Engineer: A phenylalanine on one of the target's helices sits at the heart of this site, with all three helices of a minibinder gathered against it. The target is a DUF6471 domain-containing protein.

Target sequence: MQTSNHSQVNISVNNKKSILPYAKATTLHIKKLMVEYEMTYDGIVEKLEQRDVVLSSSNLRNKVSGNALSAGLFFLIVEIITDDLHAHINVKS

Starting binder: SVDVDGMSDEEVRNTVKEVFFEDPGSPANREAIKGYILARRGEISKKEKIEVLKEALKEVLNQ

Computed backbone of the complex, before any changes:
């Protein structure tokens, strides 16, 4: 509990452990969707920018791989990957 | 003055995307993620998921 430099002092075992199983599930879910819809982090970033959300592909990759997605960003990414525009290419469902 | 209990399911989902965009570690944010994942696993119903999201929104919006 001794993170003395920052408001991160409470990145304690409790905060980390209380969300970790669900955070890992969000990461797995997004990675499965990216494979299924052939979506890349660059592609997600481009669509995020169209919605006035700005972050780099490396930042997005780190958030996904590091189990660090907020609920809002997670919901938005799922919506972006499953958007009808992308599905119009070859897949219905 | 936002009436969370009166929101449609779509309004709840859209509001969650906006309200919980930036603070991944907050208790309300964690509950929203948990509700989504539990519902995807079939452990709670879609109705129960929406109620979890509404409660998380009330906590942030002081409803």
């Amino acid at each position: 509990m001794q993170t003395s430099n920052h408001s991160q002092v409470n990145i304690s075992v409790n905060n980390k452990k209380s969300i970790l199983p669900y955070a890992k599930a969000t990461t797995l879910h997004i990675k499965k969707l990216m494979v299924e819809y052939e979506m890349t982090y660059d592609g997600i970033v481009e669509k995020l920018e169209q919605r006035d959300v700005v972050l780099s592909s490396s930042n997005l990759r780190n958030k996904v791989s590091g189990n660090a997605l907020s609920a809002g960003l997670f919901f938005l990414i799922v919506e972006i990957i499953t958007d009808d525009l992308h599905a119009h290419i070859n897949v219905k469902s | 003055s936002v009436d969370v209990d009166g929101m449609s399911d779509e309004e709840v989902r859209n509001t969650v995307k906006e309200v919980f965009f930036e603070d991944p570690g907050s208790p309300a944010n964690r509950e929203a993620i948990k509700g989504y994942i539990l519902a995807r696993r079939g452990e709670i119903s879609k109705k129960e998921k929406i109620e979890v999201l509404k409660e998380a929104l009330k906590e942030v919006l002081n409803q």

Analyst: That is target Phe75. Every structure and outcome here comes from a model's prediction, and none from an experiment.

Engineer: The first mutant has the binder swaps K17L and K49Y. Lys17, in helix 1, lies against target Phe75 and Leu76 and forms a salt bridge with Glu79. Lys49, in helix 3, has no steady contact. Would these hurt the binder's grip?

Analyst: No, the predicted grip improves greatly, and both carry forward. Leu17 keeps the hydrophobic contacts, while Tyr49 hydrogen-bonds to target His88's side chain and backbone and touches Val91. The pose shifts, letting binder Arg13 pair with target Glu79. Either swap could be responsible.

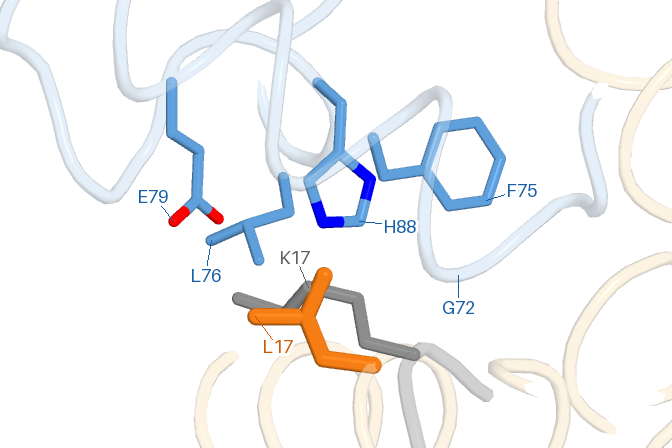
K17L, with the old side chain gray, the new one orange, and target residues including Phe75, Leu76 and Glu79 blue. The close-ups each come from a single predicted structure, whose polar contacts are dashed; a bond that most other predictions lack is treated as absent in the text.

Engineer: On that design, E22K changes a loop residue grazing target Ser70, and Y49L replaces the tyrosine at target His88 and Val91. Does affinity improve?

Analyst: No, predicted affinity drops sharply, with no reliable pose. Leucine cannot make tyrosine's side-chain hydrogen bonds, though the charge reversal may also matter.

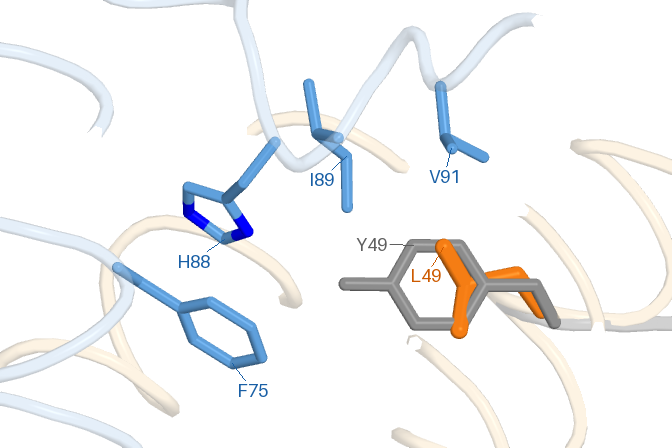
Y49L overlaid on the earlier pose, near target His88 and Val91.

Engineer: Binder Arg13, in helix 1, pairs with target Glu79, bonds to Leu85's backbone and touches His88 and Ile89, but sits near the like-charged Arg51. What would you expect from R13Y?

Analyst: Expect much weaker binding. Tyr13 keeps the backbone bond and packing and adds target His86, but offers Glu79 only a neutral hydrogen bond. The salt bridge is probably missed.

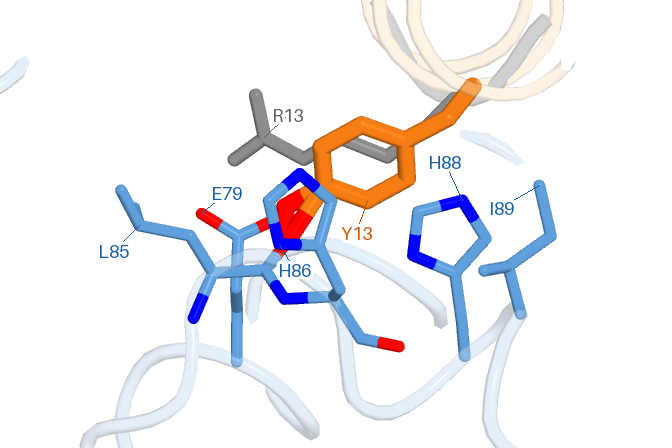
R13Y beside target Glu79, Leu85 and His86.

Engineer: Judge R13K, which keeps the charge that faces target Glu79. Does binding drop?

Analyst: Yes, predicted binding drops steeply. Lys13 still bonds to target Leu85's backbone but makes no salt bridge. Arginine's longer reach and branched tip may be needed to serve both partners.

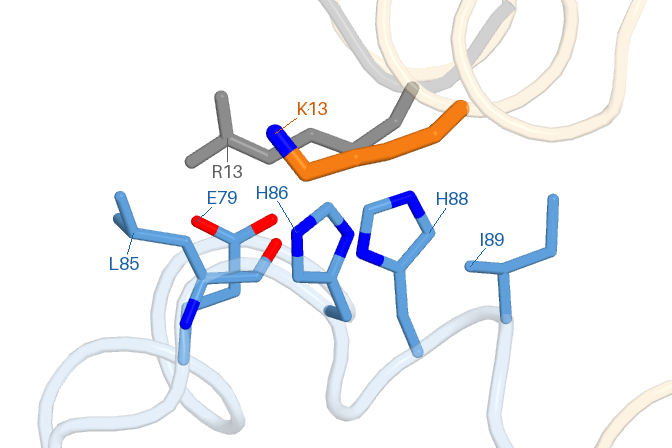
R13K beside target Glu79, Leu85 and His88.

Engineer: Binder Glu10, in helix 1, hydrogen-bonds to target His86. Binder Asn29, in helix 2, touches target Ser70 and Ala71 and bonds to Ala71's backbone. Would E10L with N29Q hurt the grip?

Analyst: Yes, modelled binding weakens. Leu10 only brushes target His86, and Gln29 keeps the backbone bond but leaves Ser70. Either loss could account for it.

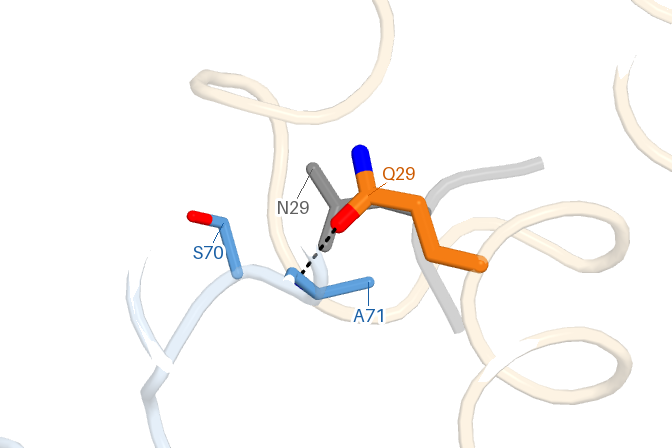
N29Q beside target Ser70 and Ala71.

Engineer: Does N29G alone, removing that side chain from target Ser70 and Ala71, improve affinity?

Analyst: No, predicted affinity falls. Gly29 loses the hydrogen bond and hardly reaches Ala71, while binder Phe21 and Pro24 also shed contacts. Asparagine probably steadies this edge, and glycine may loosen the helix.

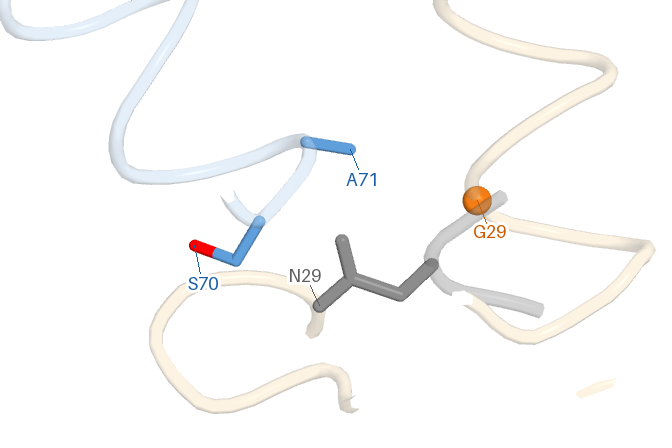
N29G beside target Ser70 and Ala71.

Engineer: Binder Phe21, in the loop, rests on target Val53, Gly72 and Leu73, and binder Tyr49 holds target His88. What would you expect from F21N with Y49D?

Analyst: Expect far weaker binding. No dependable pose emerges. Trading both rings for short polar groups likely strips away hydrophobic packing, but their effects cannot be separated.

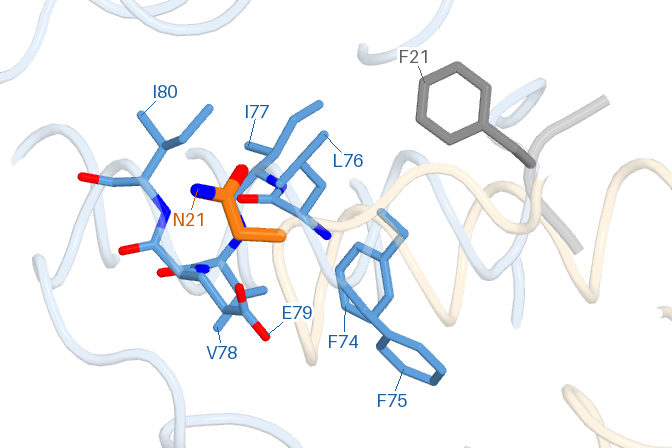
F21N overlaid on the earlier pose, with target Phe74 through Ile80.

Engineer: Binder Phe20, in helix 1, touches target Ala71 and makes backbone hydrogen bonds with Ser70 and Gly72. Binder Tyr36, in helix 2, bonds to target His29 and lies among Phe74, Phe75, His88 and Val91. Judge F20N with Y36Q: does binding drop?

Analyst: Yes, it drops heavily in the prediction, and the binder's placement becomes uncertain. Small amides probably cannot fill the space the rings occupied.

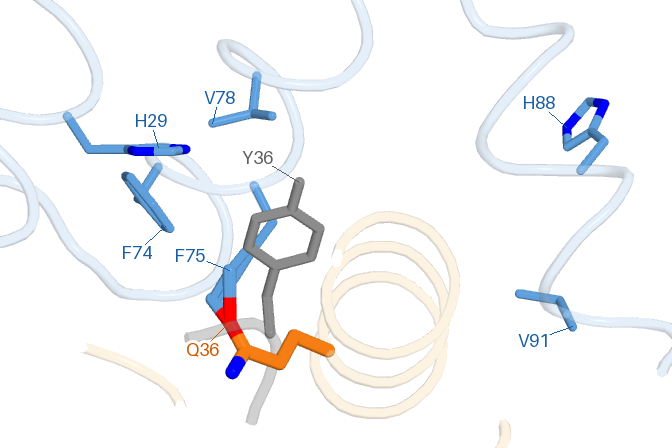
Y36Q among target His29, Phe74, Phe75 and His88.

Engineer: Would Y36V alone, in that aromatic pocket, hurt the grip?

Analyst: Yes, predicted binding is much weaker, with no settled pose. This isolates position 36: valine is likely too short for the pocket, and has no hydroxyl for target His29.

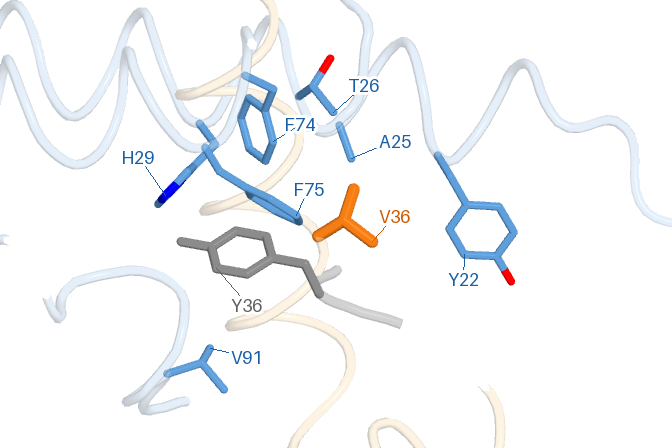
Y36V overlaid on the earlier pose, near target His29, Phe74 and Phe75.

Engineer: F20L changes the ring at target Ala71. R40P replaces a helix 2 arginine that touches target His29 and Val91 and bonds to Lys92's backbone. Does affinity improve?

Analyst: No, computed affinity falls a long way, and no pose is trustworthy. Proline may disrupt the helix, though the leucine could contribute.

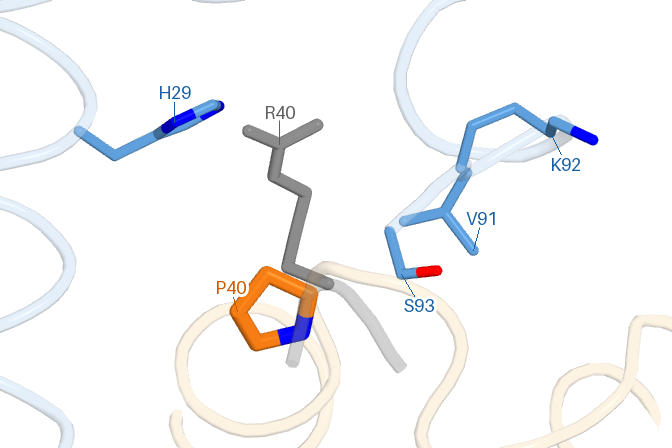
R40P overlaid on the earlier pose, near target His29, Val91 and Lys92.

Engineer: What would you expect from Y49Q, given the tyrosine's hold on target His88 and Val91?

Analyst: Expect much weaker binding. Gln49 keeps only the bond to His88's backbone, and binder Tyr36 and Arg40 also lose target Val91. The ring seems to help organize this corner.

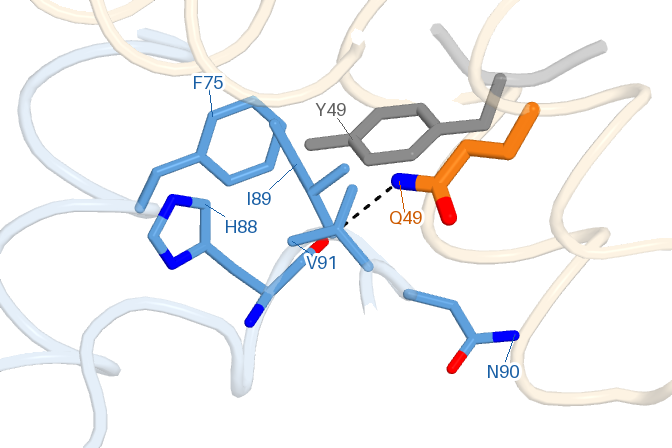
Y49Q beside target His88, Ile89 and Val91.

Engineer: In helix 2, Asn29 bonds to target Ala71 and Lys34 leans on target Tyr22. Judge N29Y with K34H: does binding drop?

Analyst: Yes, modelled binding drops sharply, leaving no clear pose. Tyrosine may be too bulky against the target backbone, but the histidine's share is unknown.

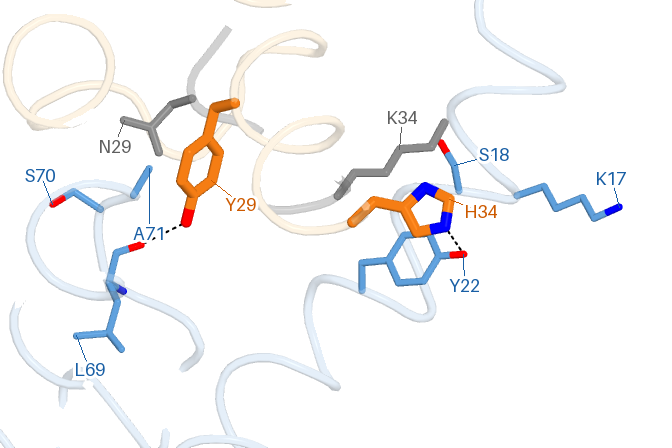
N29Y and K34H with target Tyr22, Ser70 and Ala71.

Engineer: Would Y49M, replacing the ring at target His88 and Val91, hurt the grip?

Analyst: Yes, the predicted grip weakens greatly, without a convincing pose. Together with the glutamine result, this suggests the position needs both a ring's shape and hydrogen bonding.

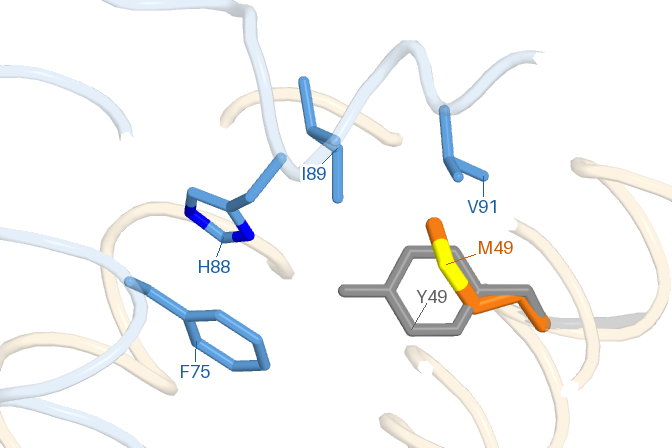
Y49M overlaid on the earlier pose, near target His88 and Val91.

Engineer: R13V replaces the arginine linking target Glu79 and Leu85. Does affinity improve?

Analyst: No, predicted affinity is far lower. Val13 touches target His88 and Ile89 but makes neither polar link. Like tyrosine and lysine, it loses the salt bridge, the likely common cause.

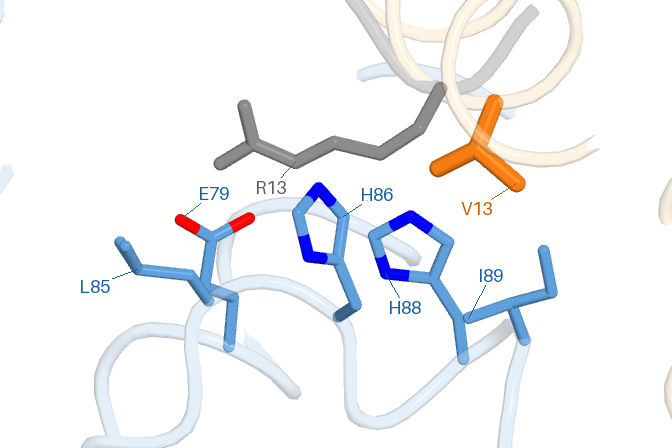
R13V with target Glu79, His88 and Ile89.

Engineer: What would you expect from N29Y with K46Y? Asn29 sits at target Ser70 and Ala71, and Lys46, in helix 3, touches target Asn90.

Analyst: Expect far weaker binding. The pose is unresolved, as in the other Tyr29 mutant. That suggests crowding at position 29, though neither mutant isolates it.

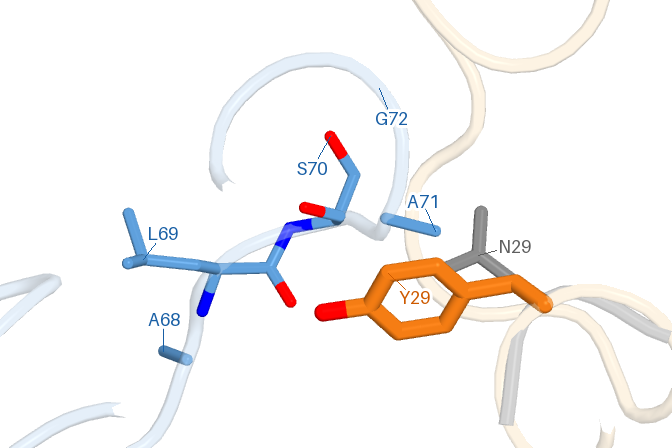
N29Y overlaid on the earlier pose, near target Ser70, Ala71 and Gly72.

Engineer: Binder Arg30, in helix 2, has no steady contact in the best design so far. Judge R30Q: does binding drop?

Analyst: No, predicted binding climbs, and the swap is kept. Gln30 settles against target Ile19, a hydrophobic neighbor that may prefer an uncharged partner. Binder Tyr49 loses its bond to target His88's backbone, so that bond appears dispensable.

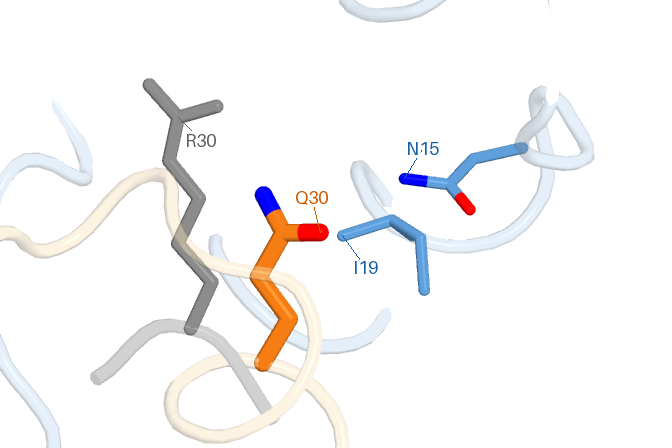
R30Q beside target Asn15 and Ile19.

Engineer: Binder Pro24, in the loop, touches target Ser70, and binder Tyr36 fills the pocket by target His29. Would P24H with Y36L hurt the grip?

Analyst: Yes, modelled binding is much weaker. The pose shifts, and His24 only grazes target Ala68 and Leu69. Leu36 keeps target Phe74 and Phe75 but loses His29, His88 and Val91. Its shorter reach may be the problem, though both swaps could contribute.

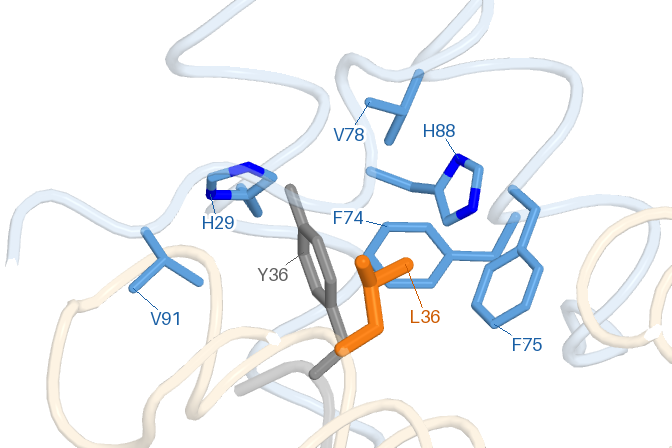
Y36L among target His29, Phe74, Phe75 and Val91.

Engineer: Binder Glu59, in helix 3, makes no lasting target contact. Does E59K improve affinity?

Analyst: Yes, predicted affinity improves, and this swap carries forward. Lys59 has no steady contact either, and binder Phe21 loses touch with target Gly72. The contacts don't explain the gain.

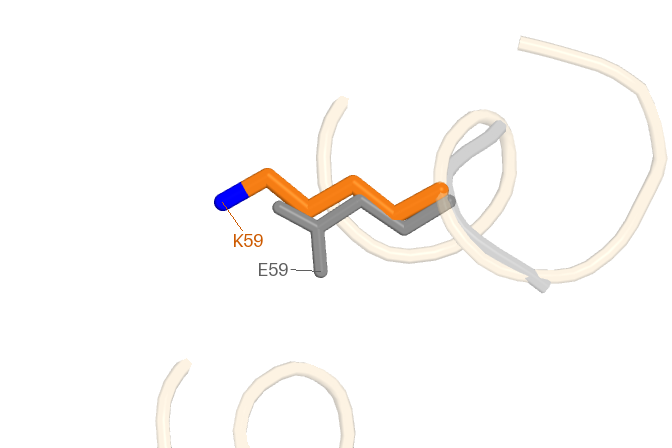
E59K, with no target residue close enough to draw.

Engineer: What would you expect from F20Y with Y36R, changing the ring on target Ala71 and the ring between target His29 and Phe75?

Analyst: Expect much weaker binding. No reliable pose appears. A charge probably suits that largely hydrophobic pocket poorly, though Tyr20's added hydroxyl may also interfere.

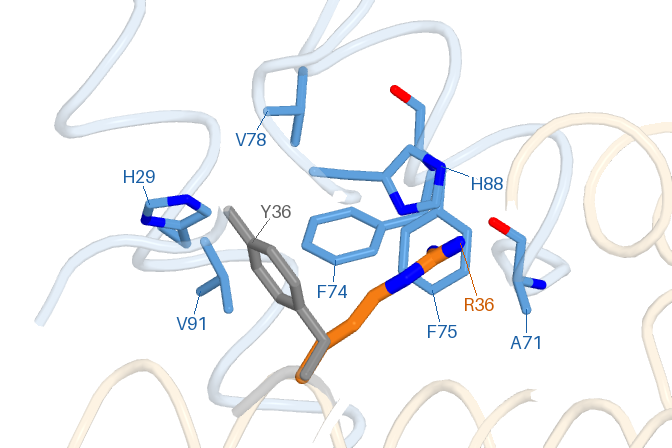
Y36R overlaid on the earlier pose, near target His29, Phe74 and Phe75.

Engineer: Which design comes out best overall?

Analyst: The one carrying K17L, R30Q, K49Y and E59K. It is predicted to bind far better than the start, with a confidently modelled interface.

Final binder: SVDVDGMSDEEVRNTVLEVFFEDPGSPANQEAIKGYILARRGEISKKEYIEVLKEALKKVLNQ

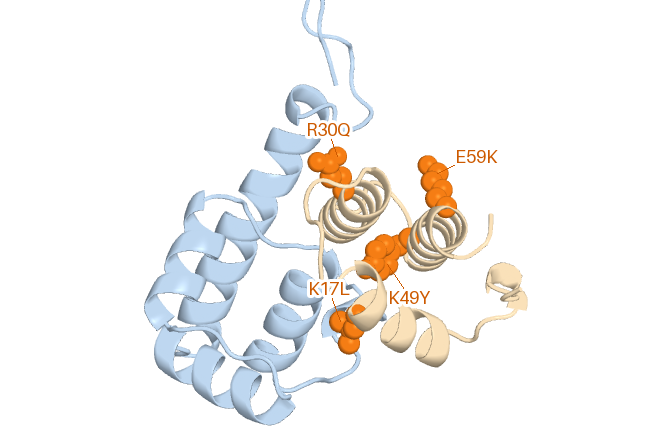
The final complex, with the target pale blue, the binder pale orange and the changed side chains as orange spheres.

Engineer: What does this target want from a binder?

Analyst: The predictions favor a hydrophobic center, with binder Val16, Leu17 and Tyr36 around target Phe75, ringed by well-placed polar contacts. Single swaps support arginine at 13 for target Glu79 and Leu85, asparagine at 29 for target Ala71's backbone, and tyrosines at 36 and 49, which pack while bonding to target His29 and His88 respectively. Neutral glutamine is favored at 30, and lysine at 59 for unclear reasons. Binder Phe20, Phe21 and Arg40 look worth keeping, though they change only in paired swaps.

The predictions argue against giving up the Arg13 salt bridge, replacing either tyrosine with a nonaromatic side chain, or removing the side chain at 29. Less certainly, they disfavor bulk at 29 and proline in helix 2.